The target is a cyclic nucleotide-binding domain-containing protein from Nitrospirota, and the chain shown may be one domain of it. Domains of this family typically sense small signalling nucleotides such as cAMP.

Target sequence: MPDLATEIKTQSLLRGLEHAEVVKIASLLETARFAKDEYVFKESTPCRGVYMIRSGRIEISKTTADGWRQPLVLLARDHFLGEIALLERSNHATDARAIDPAELYVLADTAFEELERTDPVLMLKIIKNIAIIGGLNVRRMNEKFLKALVNY

The binder is a 71-residue miniprotein whose contacts come from two helices and a short leading loop.

Starting binder sequence: MKEEIKSLINYLKEELKEMEELFDVLKNFDKDIYEIFKYLYRRLQRLLRVLKKMLKKIDENDDDDDDDDDS

A model of the two together, with the target as the first chain:
Amino acid sequence: MPDLATEIKTQSLLRGLEHAEVVKIASLLETARFAKDEYVFKESTPCRGVYMIRSGRIEISKTTADGWRQPLVLLARDHFLGEIALLERSNHATDARAIDPAELYVLADTAFEELERTDPVLMLKIIKNIAIIGGLNVRRMNEKFLKALVNY
Amino acid sequence: MKEEIKSLINYLKEELKEMEELFDVLKNFDKDIYEIFKYLYRRLQRLLRVLKKMLKKIDENDDDDDDDDDS
């Protein structure tokens, strides 16, 4: 049975998981499709899960105090979003909008909470991926900022 | 598990410390870059907080079993 587990192995959230662990996550996933300009989630709304991008691009943005929309990050295939709000059990701090047709895998909040309870070792591996990737993305951005400043 | 969480906390603290050195420089460099920088910084702070709560919860569970017969 080919197979969602094989397809999702490239997802950064699932980096380093054993095959059996990937199969377990695959069994819990839903899929969602978004048209261009459709919102995956909106700022200040409840978190419903963590999303992994199969295809398409998602723009993260925030409304500034002035009422202007500030683009922050463009996410694509194998990136994930919604994870911080899910981990905190808080509302989304940003908007997420498809800027072209997108298909996402969804690990619903209820499935995530069940995993926290029943498989804390797997959950720690996922949280480790979130933390490590978060730090690497910042480190890469800092290097780009410093190079821009020196060359400016 | 406990040691892994501690390691991740230290990792994020070091990244946050490095970012803090760039705030004043980036504030006046480019508005859009500064907003992206603030967003990334805040994301790591929130994640650090989550990890600290996880560690505290594990420590509390280690202490629970001693007080079952006091009356």

The site on the target is mostly helical and largely nonpolar. One long stretch runs from P120 to Y152 and includes L124, I132, V138, F145 and L149. Beside it lie I84, L87 and the strand residue L72. Charge is sparse: E83 and E88 are acidic, K128 and R139 basic. Binder helix 1 follows the long stretch, while helix 2 reaches across to I84, E88 and L72.

Both the structures and the verdicts below are computed; nothing here has been measured. Each variant is compared with the baseline, the best-ranked design up to that point.

## Variant 1: Y11F/F29N

Both substitutions lie on binder helix 1. In the baseline, Y11 hydrogen-bonds to the backbone of target I132 and L136 and rests against I132 and G135. F29 covers target A148, L149 and Y152.

The variant is a poorer predicted binder, so the baseline stays. F11 keeps I132 and G135 without the hydrogen bonds, and N29 keeps only L149. A likely contributor is the polar asparagine, which suits this largely nonpolar patch less well than phenylalanine.

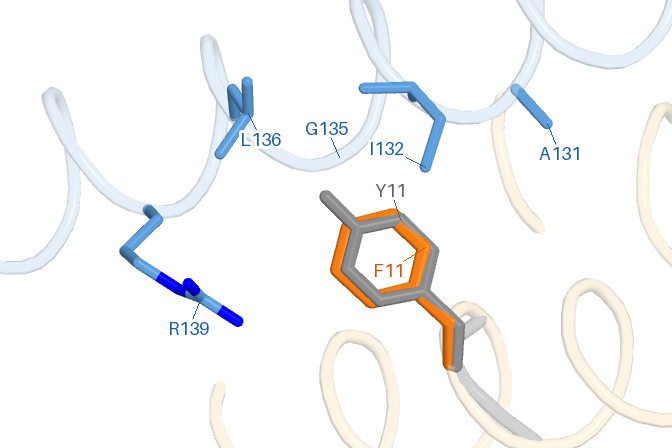
Y11F in close-up, with the old side chain gray, the new one orange and target residues A131, I132, G135, L136 and R139 blue. The close-ups each come from a single predicted structure, whose polar contacts are dashed; a bond that most other predictions lack is treated as absent in the text.

## Variant 2: E4L/R46Y

E4, near the start of helix 1, touches target L124 and forms a salt bridge with K128. R46, on helix 2, lies against target I84 and E88 and forms a salt bridge with E88.

Computed binding goes down sharply, and the baseline is unchanged. The model does not place either new side chain reliably, so there are no new contacts to read. One plausible cost is that tyrosine lacks the positive charge that arginine offers E88.

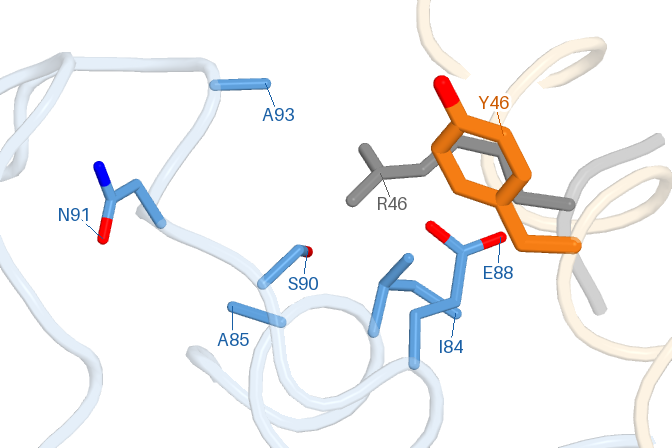
R46Y in close-up, near target residues I84, A85, E88, S90, N91 and A93.

## Variant 3: Y11S/E15A

Here Y11, with its hydrogen bonds and its contacts to target I132 and G135, changes together with E15, one helical turn along, which forms a salt bridge with target R139.

The predicted effect is strongly negative, and the baseline holds. S11 only grazes R139, and A15 only grazes R139 and N142. Nearby, M1 loses V121, E4 loses L124 and L12 loses A131, while M54 gains L124. Both replacements are small, which probably leaves too little side chain to cover this surface.

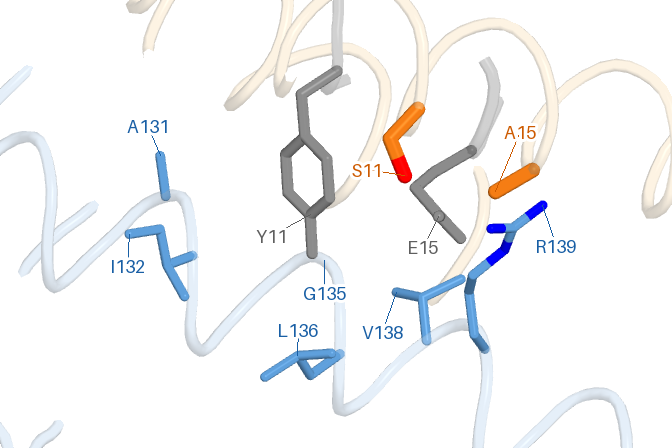
Y11S and E15A in close-up, with target residues A131, I132, G135, L136, V138 and R139.

## Variant 4: E4L/L44Q

E4 again gives up its charge opposite target K128. On helix 2, L44 sits against target G134 and V138.

This variant ranks far worse, and the baseline remains. L4 makes only slight contact with L124 and K128. Q44 still reaches G134 and V138, but Y11 loses its contact and its hydrogen bond to I132, and L8 loses I132 too. Glutamine's polarity is probably a poor match for the nonpolar V138, though the pair is not separated here.

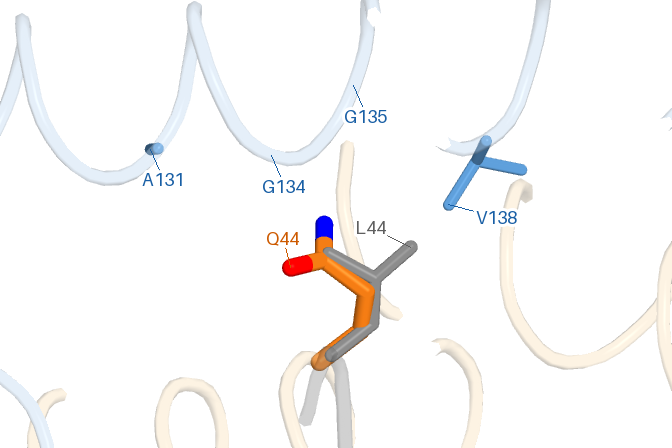
L44Q in close-up, beside target residues A131, G134, G135 and V138.

## Variant 5: Y11I/L12G

These neighbours sit on helix 1. Y11 has the contacts already described, and L12 touches target A131.

Predicted affinity is much lower, and the baseline stays in place. Neither new residue holds a steady contact with the target. M1 loses V121, and E4 and I5 lose L124; L51 gains A131 and M54 gains L124. Glycine has no side chain to offer and isoleucine has no aromatic ring, so both changes may contribute.

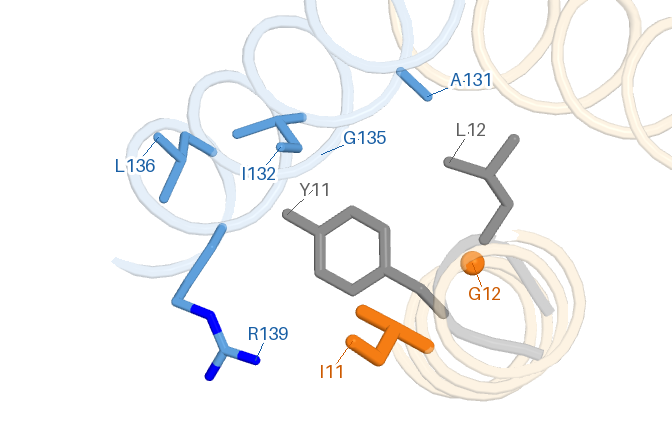
Y11I and L12G in close-up, with target residues A131, I132, G135, L136 and R139.

## Variant 6: Y11F/L40Q

Y11 is replaced by phenylalanine once more, this time alongside L40 on helix 2, which touches target M141.

The predicted effect is positive, and this variant becomes the baseline. F11 keeps I132 and G135 and adds L136, while Q40 keeps M141 and adds V138. Contact with A131 passes from L12 to L8. Phenylalanine preserves the aromatic ring, which may be what matters most at position 11, but the gain belongs to the pair.

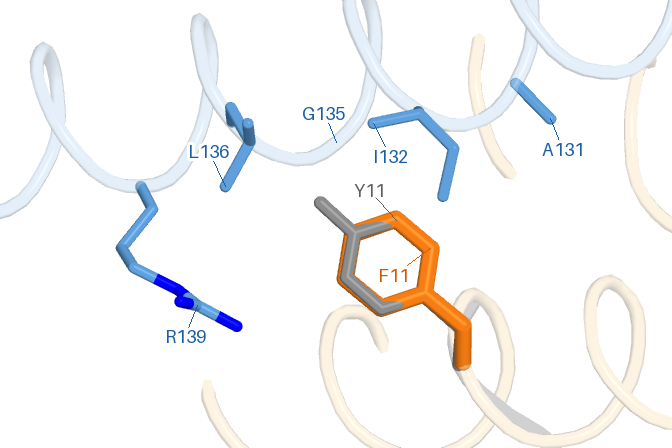
Y11F in close-up, with target residues A131, I132, G135, L136 and R139.

## Variant 7: L12E/I36M

In the new baseline, L12 only grazes target A131. I36, on helix 2, lies against target L72.

Computed binding falls a long way, and the baseline is kept. The local contacts do not explain it: E12 now rests on A131, M36 still covers L72, and the only listed loss is F29's contact with Y152. A charged glutamate beside nonpolar A131 is a possible cause.

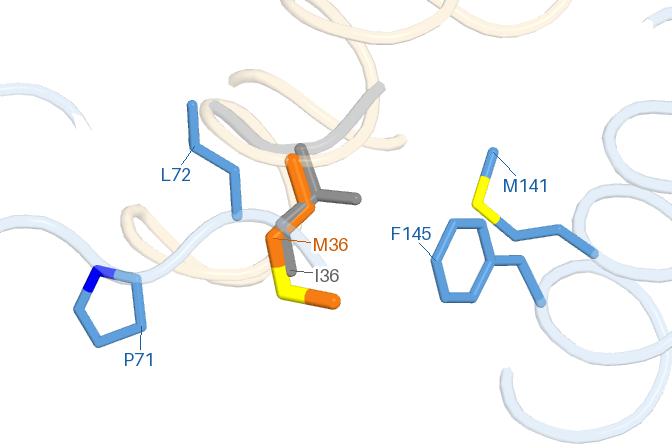
I36M in close-up, with target residues P71, L72, M141 and F145.

## Variant 8: L8I/L47A

L8, on helix 1, touches target K128, A131 and I132. L47, on helix 2, fills the space beside target I84, I130 and A131.

The variant ranks worse, leaving the baseline as it was. I8 loses A131 and A47 loses I84. F11 gives up I132 and L136 for R139, and I33 loses F145. There are gains as well: L12 touches A131, and the backbone of E15 hydrogen-bonds to N142. Alanine is smaller than leucine, which probably explains the lost reach to I84.

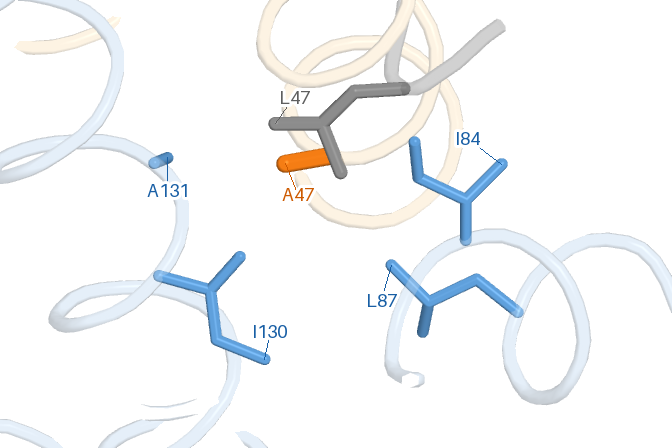
L47A in close-up, with target residues I84, L87, I130 and A131.

## Variant 9: L22Y/E35K

L22, on helix 1, sits against target N142 and L146. E35, on helix 2, touches target Q70.

This is a poorer predicted binder, and the baseline does not change. Y22 keeps L146 but loses N142, while K35 still touches Q70. Tyrosine is bulkier than leucine and may fit less well here, though the contribution of E35K remains unknown.

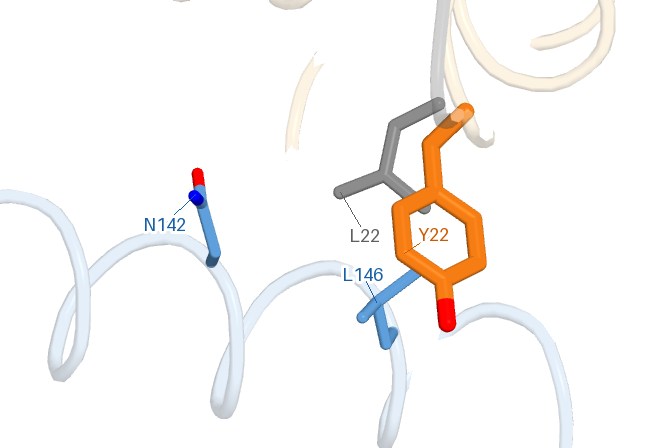
L22Y in close-up, beside target residues N142 and L146.

## Variant 10: L44E/L47D

Two helix 2 leucines change together. L44 touches target V138, and L47 covers target I84, I130 and A131.

The predicted effect is strongly negative, so the baseline stands. Neither acid is placed with any certainty in the model. The likely reason is simple: negatively charged side chains are poorly suited to a nonpolar surface.

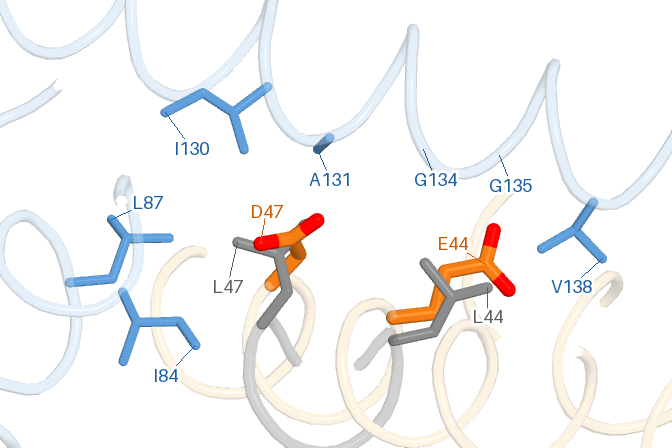
L44E and L47D in close-up, with target residues I84, L87, I130, A131, G134, G135 and V138.

## Variant 11: M19D/R46N

M19, on helix 1, touches target V138. R46 still contacts target I84 and E88 and keeps its salt bridge with E88.

Predicted affinity is lower, and the baseline is retained. D19 makes no lasting contact. N46 stays near I84 and E88, with a hydrogen bond to E88 in place of the salt bridge. Elsewhere, L8 and L47 lose A131 and Q40 loses V138, while L12 gains A131, E15 gains G135 and L22 gains F145. Asparagine is neutral, so it probably answers E88 less strongly than arginine.

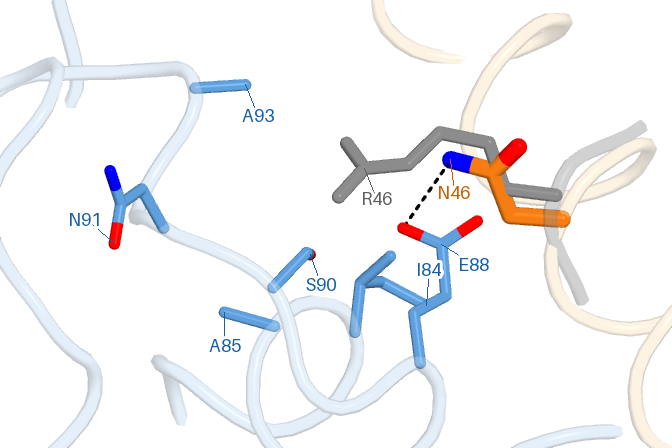
R46N in close-up, near target residues I84, A85, E88, S90, N91 and A93.

## Variant 12: R46F/V50L

R46, with its salt bridge to target E88, changes together with V50, one turn further along helix 2, which touches target L87 and E88.

The variant ranks far worse, and the baseline carries on. F46 gains L87 while keeping I84 and E88; L50 swaps E88 for I127. F11 trades I132 for R139, L22 loses N142 and L51 gains A131. Added nonpolar contact apparently does not make up for losing the positive charge beside E88.

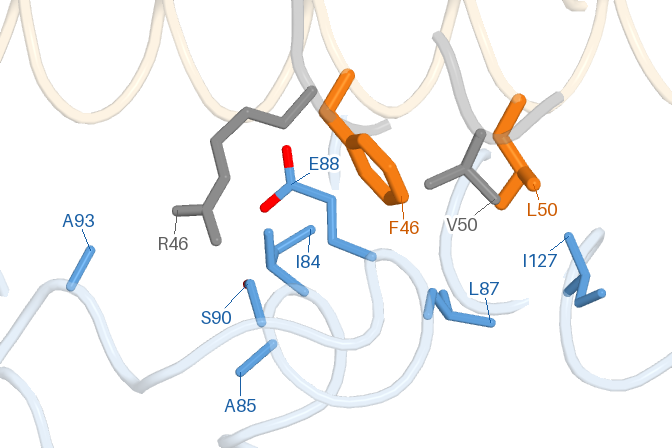
R46F and V50L in close-up, with target residues I84, A85, L87, E88, S90, A93 and I127.

## Variant 13: E15I/E35A

E15 contacts target R139 and forms a salt bridge with it. E35 touches target Q70.

Computed binding goes up, and this variant becomes the baseline. I15 covers G135, V138 and R139, and A35 still touches Q70. Binder E14 and E18 now both form salt bridges with R139. Isoleucine suits nonpolar V138, while the neighbouring acids still answer the arginine's charge. That is a reasonable inference, although E35A is not tested apart from it.

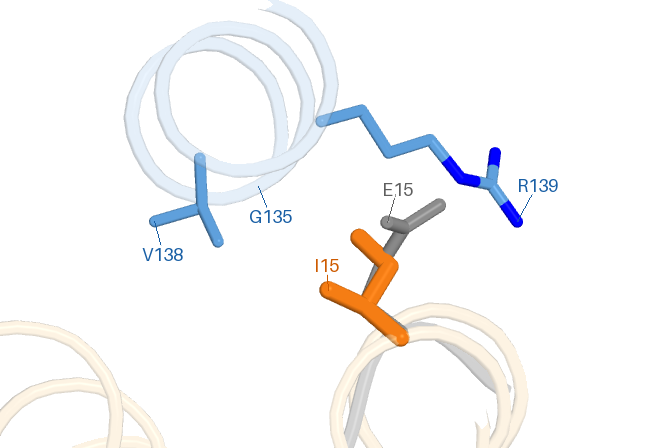
E15I in close-up, with target residues G135, V138 and R139.

## Variant 14: E14L/Y39Q

E14 now holds a salt bridge with target R139. Y39, on helix 2, lies against target L72 and T94.

This variant is a poorer predicted binder, and the baseline stays. L14 merely brushes R139, and Q39 keeps L72 but loses T94. I15 also loses V138, while F37 gains N142. Leucine cannot pair with the arginine's charge, which may account for part of the drop.

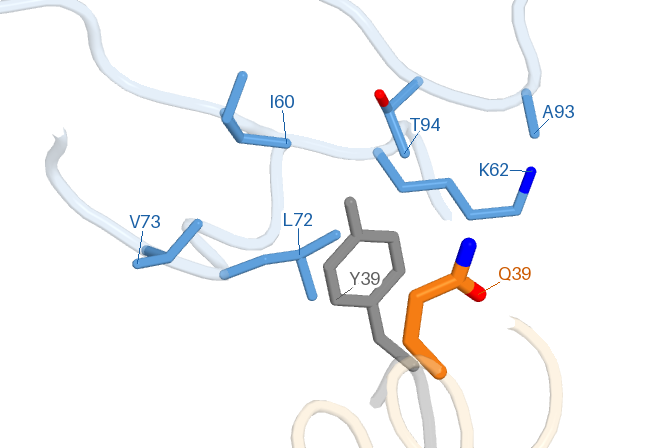
Y39Q in close-up, with target residues I60, K62, L72, V73, A93 and T94.

## Variant 15: E4L/D32E

In the current baseline E4 touches only target L124, with no salt bridge to K128. D32, at the start of helix 2, just grazes target Q70.

The variant ranks level with the baseline, which is not replaced. L4 touches both L124 and K128, and E32 grazes Q70 as before. D32E swaps one acid for another, so little change is unsurprising there.

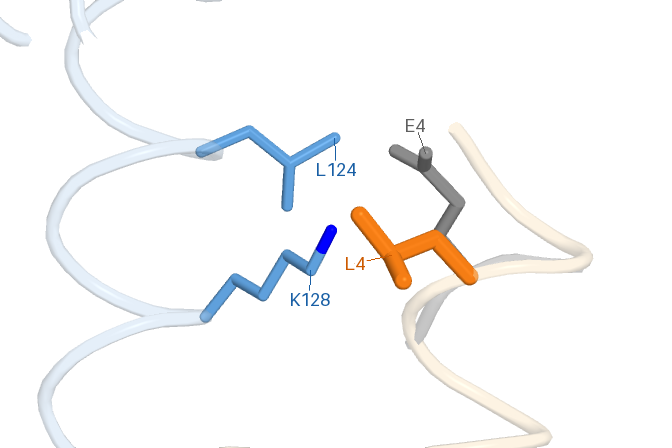
E4L in close-up, beside target residues L124 and K128.

## Variant 16: E4L/L26V

E4L returns, now with L26, a helix 1 residue resting against target F145.

The predicted effect is close to neutral, and the baseline is kept. L4 again touches L124 and K128, and V26 still meets F145. Around it, V25 and F29 gain F145 while I36 and F37 lose it; F29 also loses A148, and F37 gains M141. Valine is smaller but still nonpolar, which probably keeps this exchange mild.

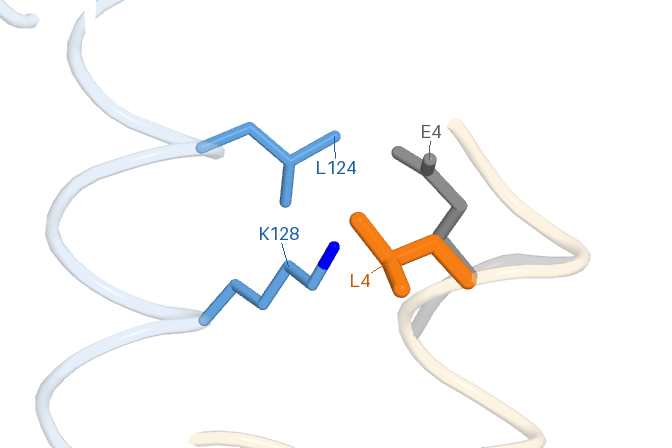
E4L in close-up, with target residues L124 and K128.

## The best design and what the target wants

The best-ranked design is the baseline set by variant 13. It carries Y11F, L40Q, E15I and E35A, and it ranks far better than the starting binder.

Final binder sequence: MKEEIKSLINFLKEILKEMEELFDVLKNFDKDIYAIFKYQYRRLQRLLRVLKKMLKKIDENDDDDDDDDDS

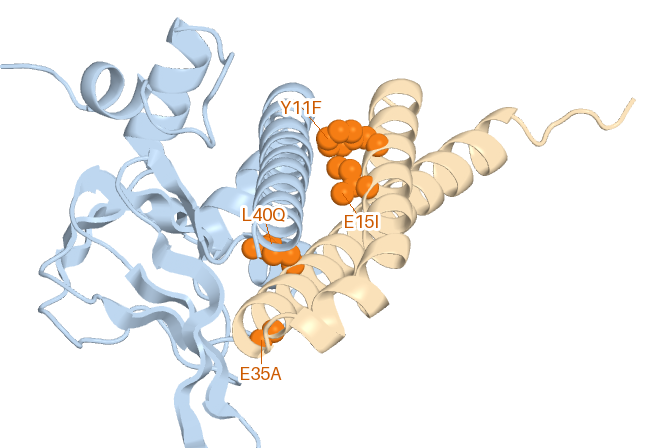
The whole final complex, with the target pale blue, the binder pale orange and the side chains that differ from the start shown as orange spheres.

The predictions favor a binder that is nonpolar along most of its contact face and charged at a few chosen points.

Position 11 seems to need an aromatic side chain against target I132 and G135. Both the starting tyrosine and the final phenylalanine serve, whereas serine and isoleucine appear only in variants that rank far worse. Positions 44 and 47 favor leucine against V138 and against I84, I130 and A131. Polar, acidic or smaller replacements there all come with losses, though always alongside another change. Leucine also looks preferable at 12, where glycine and glutamate both accompany large drops.

Charge matters at two places. Arginine at 46 faces target E88, and tyrosine, asparagine and phenylalanine all rank worse there, each with a partner substitution. Target R139 is best served by acids at 14 and 18 flanking a nonpolar residue at 15; alanine at 15 appears only in a losing pair.

Other positions are more forgiving or less certain. Position 4 tolerates leucine in the later baseline, and glutamine at 40 is compatible with a gain. Single tests, each in a pair, hint at keeping phenylalanine at 29, leucine at 22, methionine at 19 and tyrosine at 39.

What to avoid, on these predictions, is an acid facing the nonpolar helices, a small residue at 11, or an uncharged one opposite E88.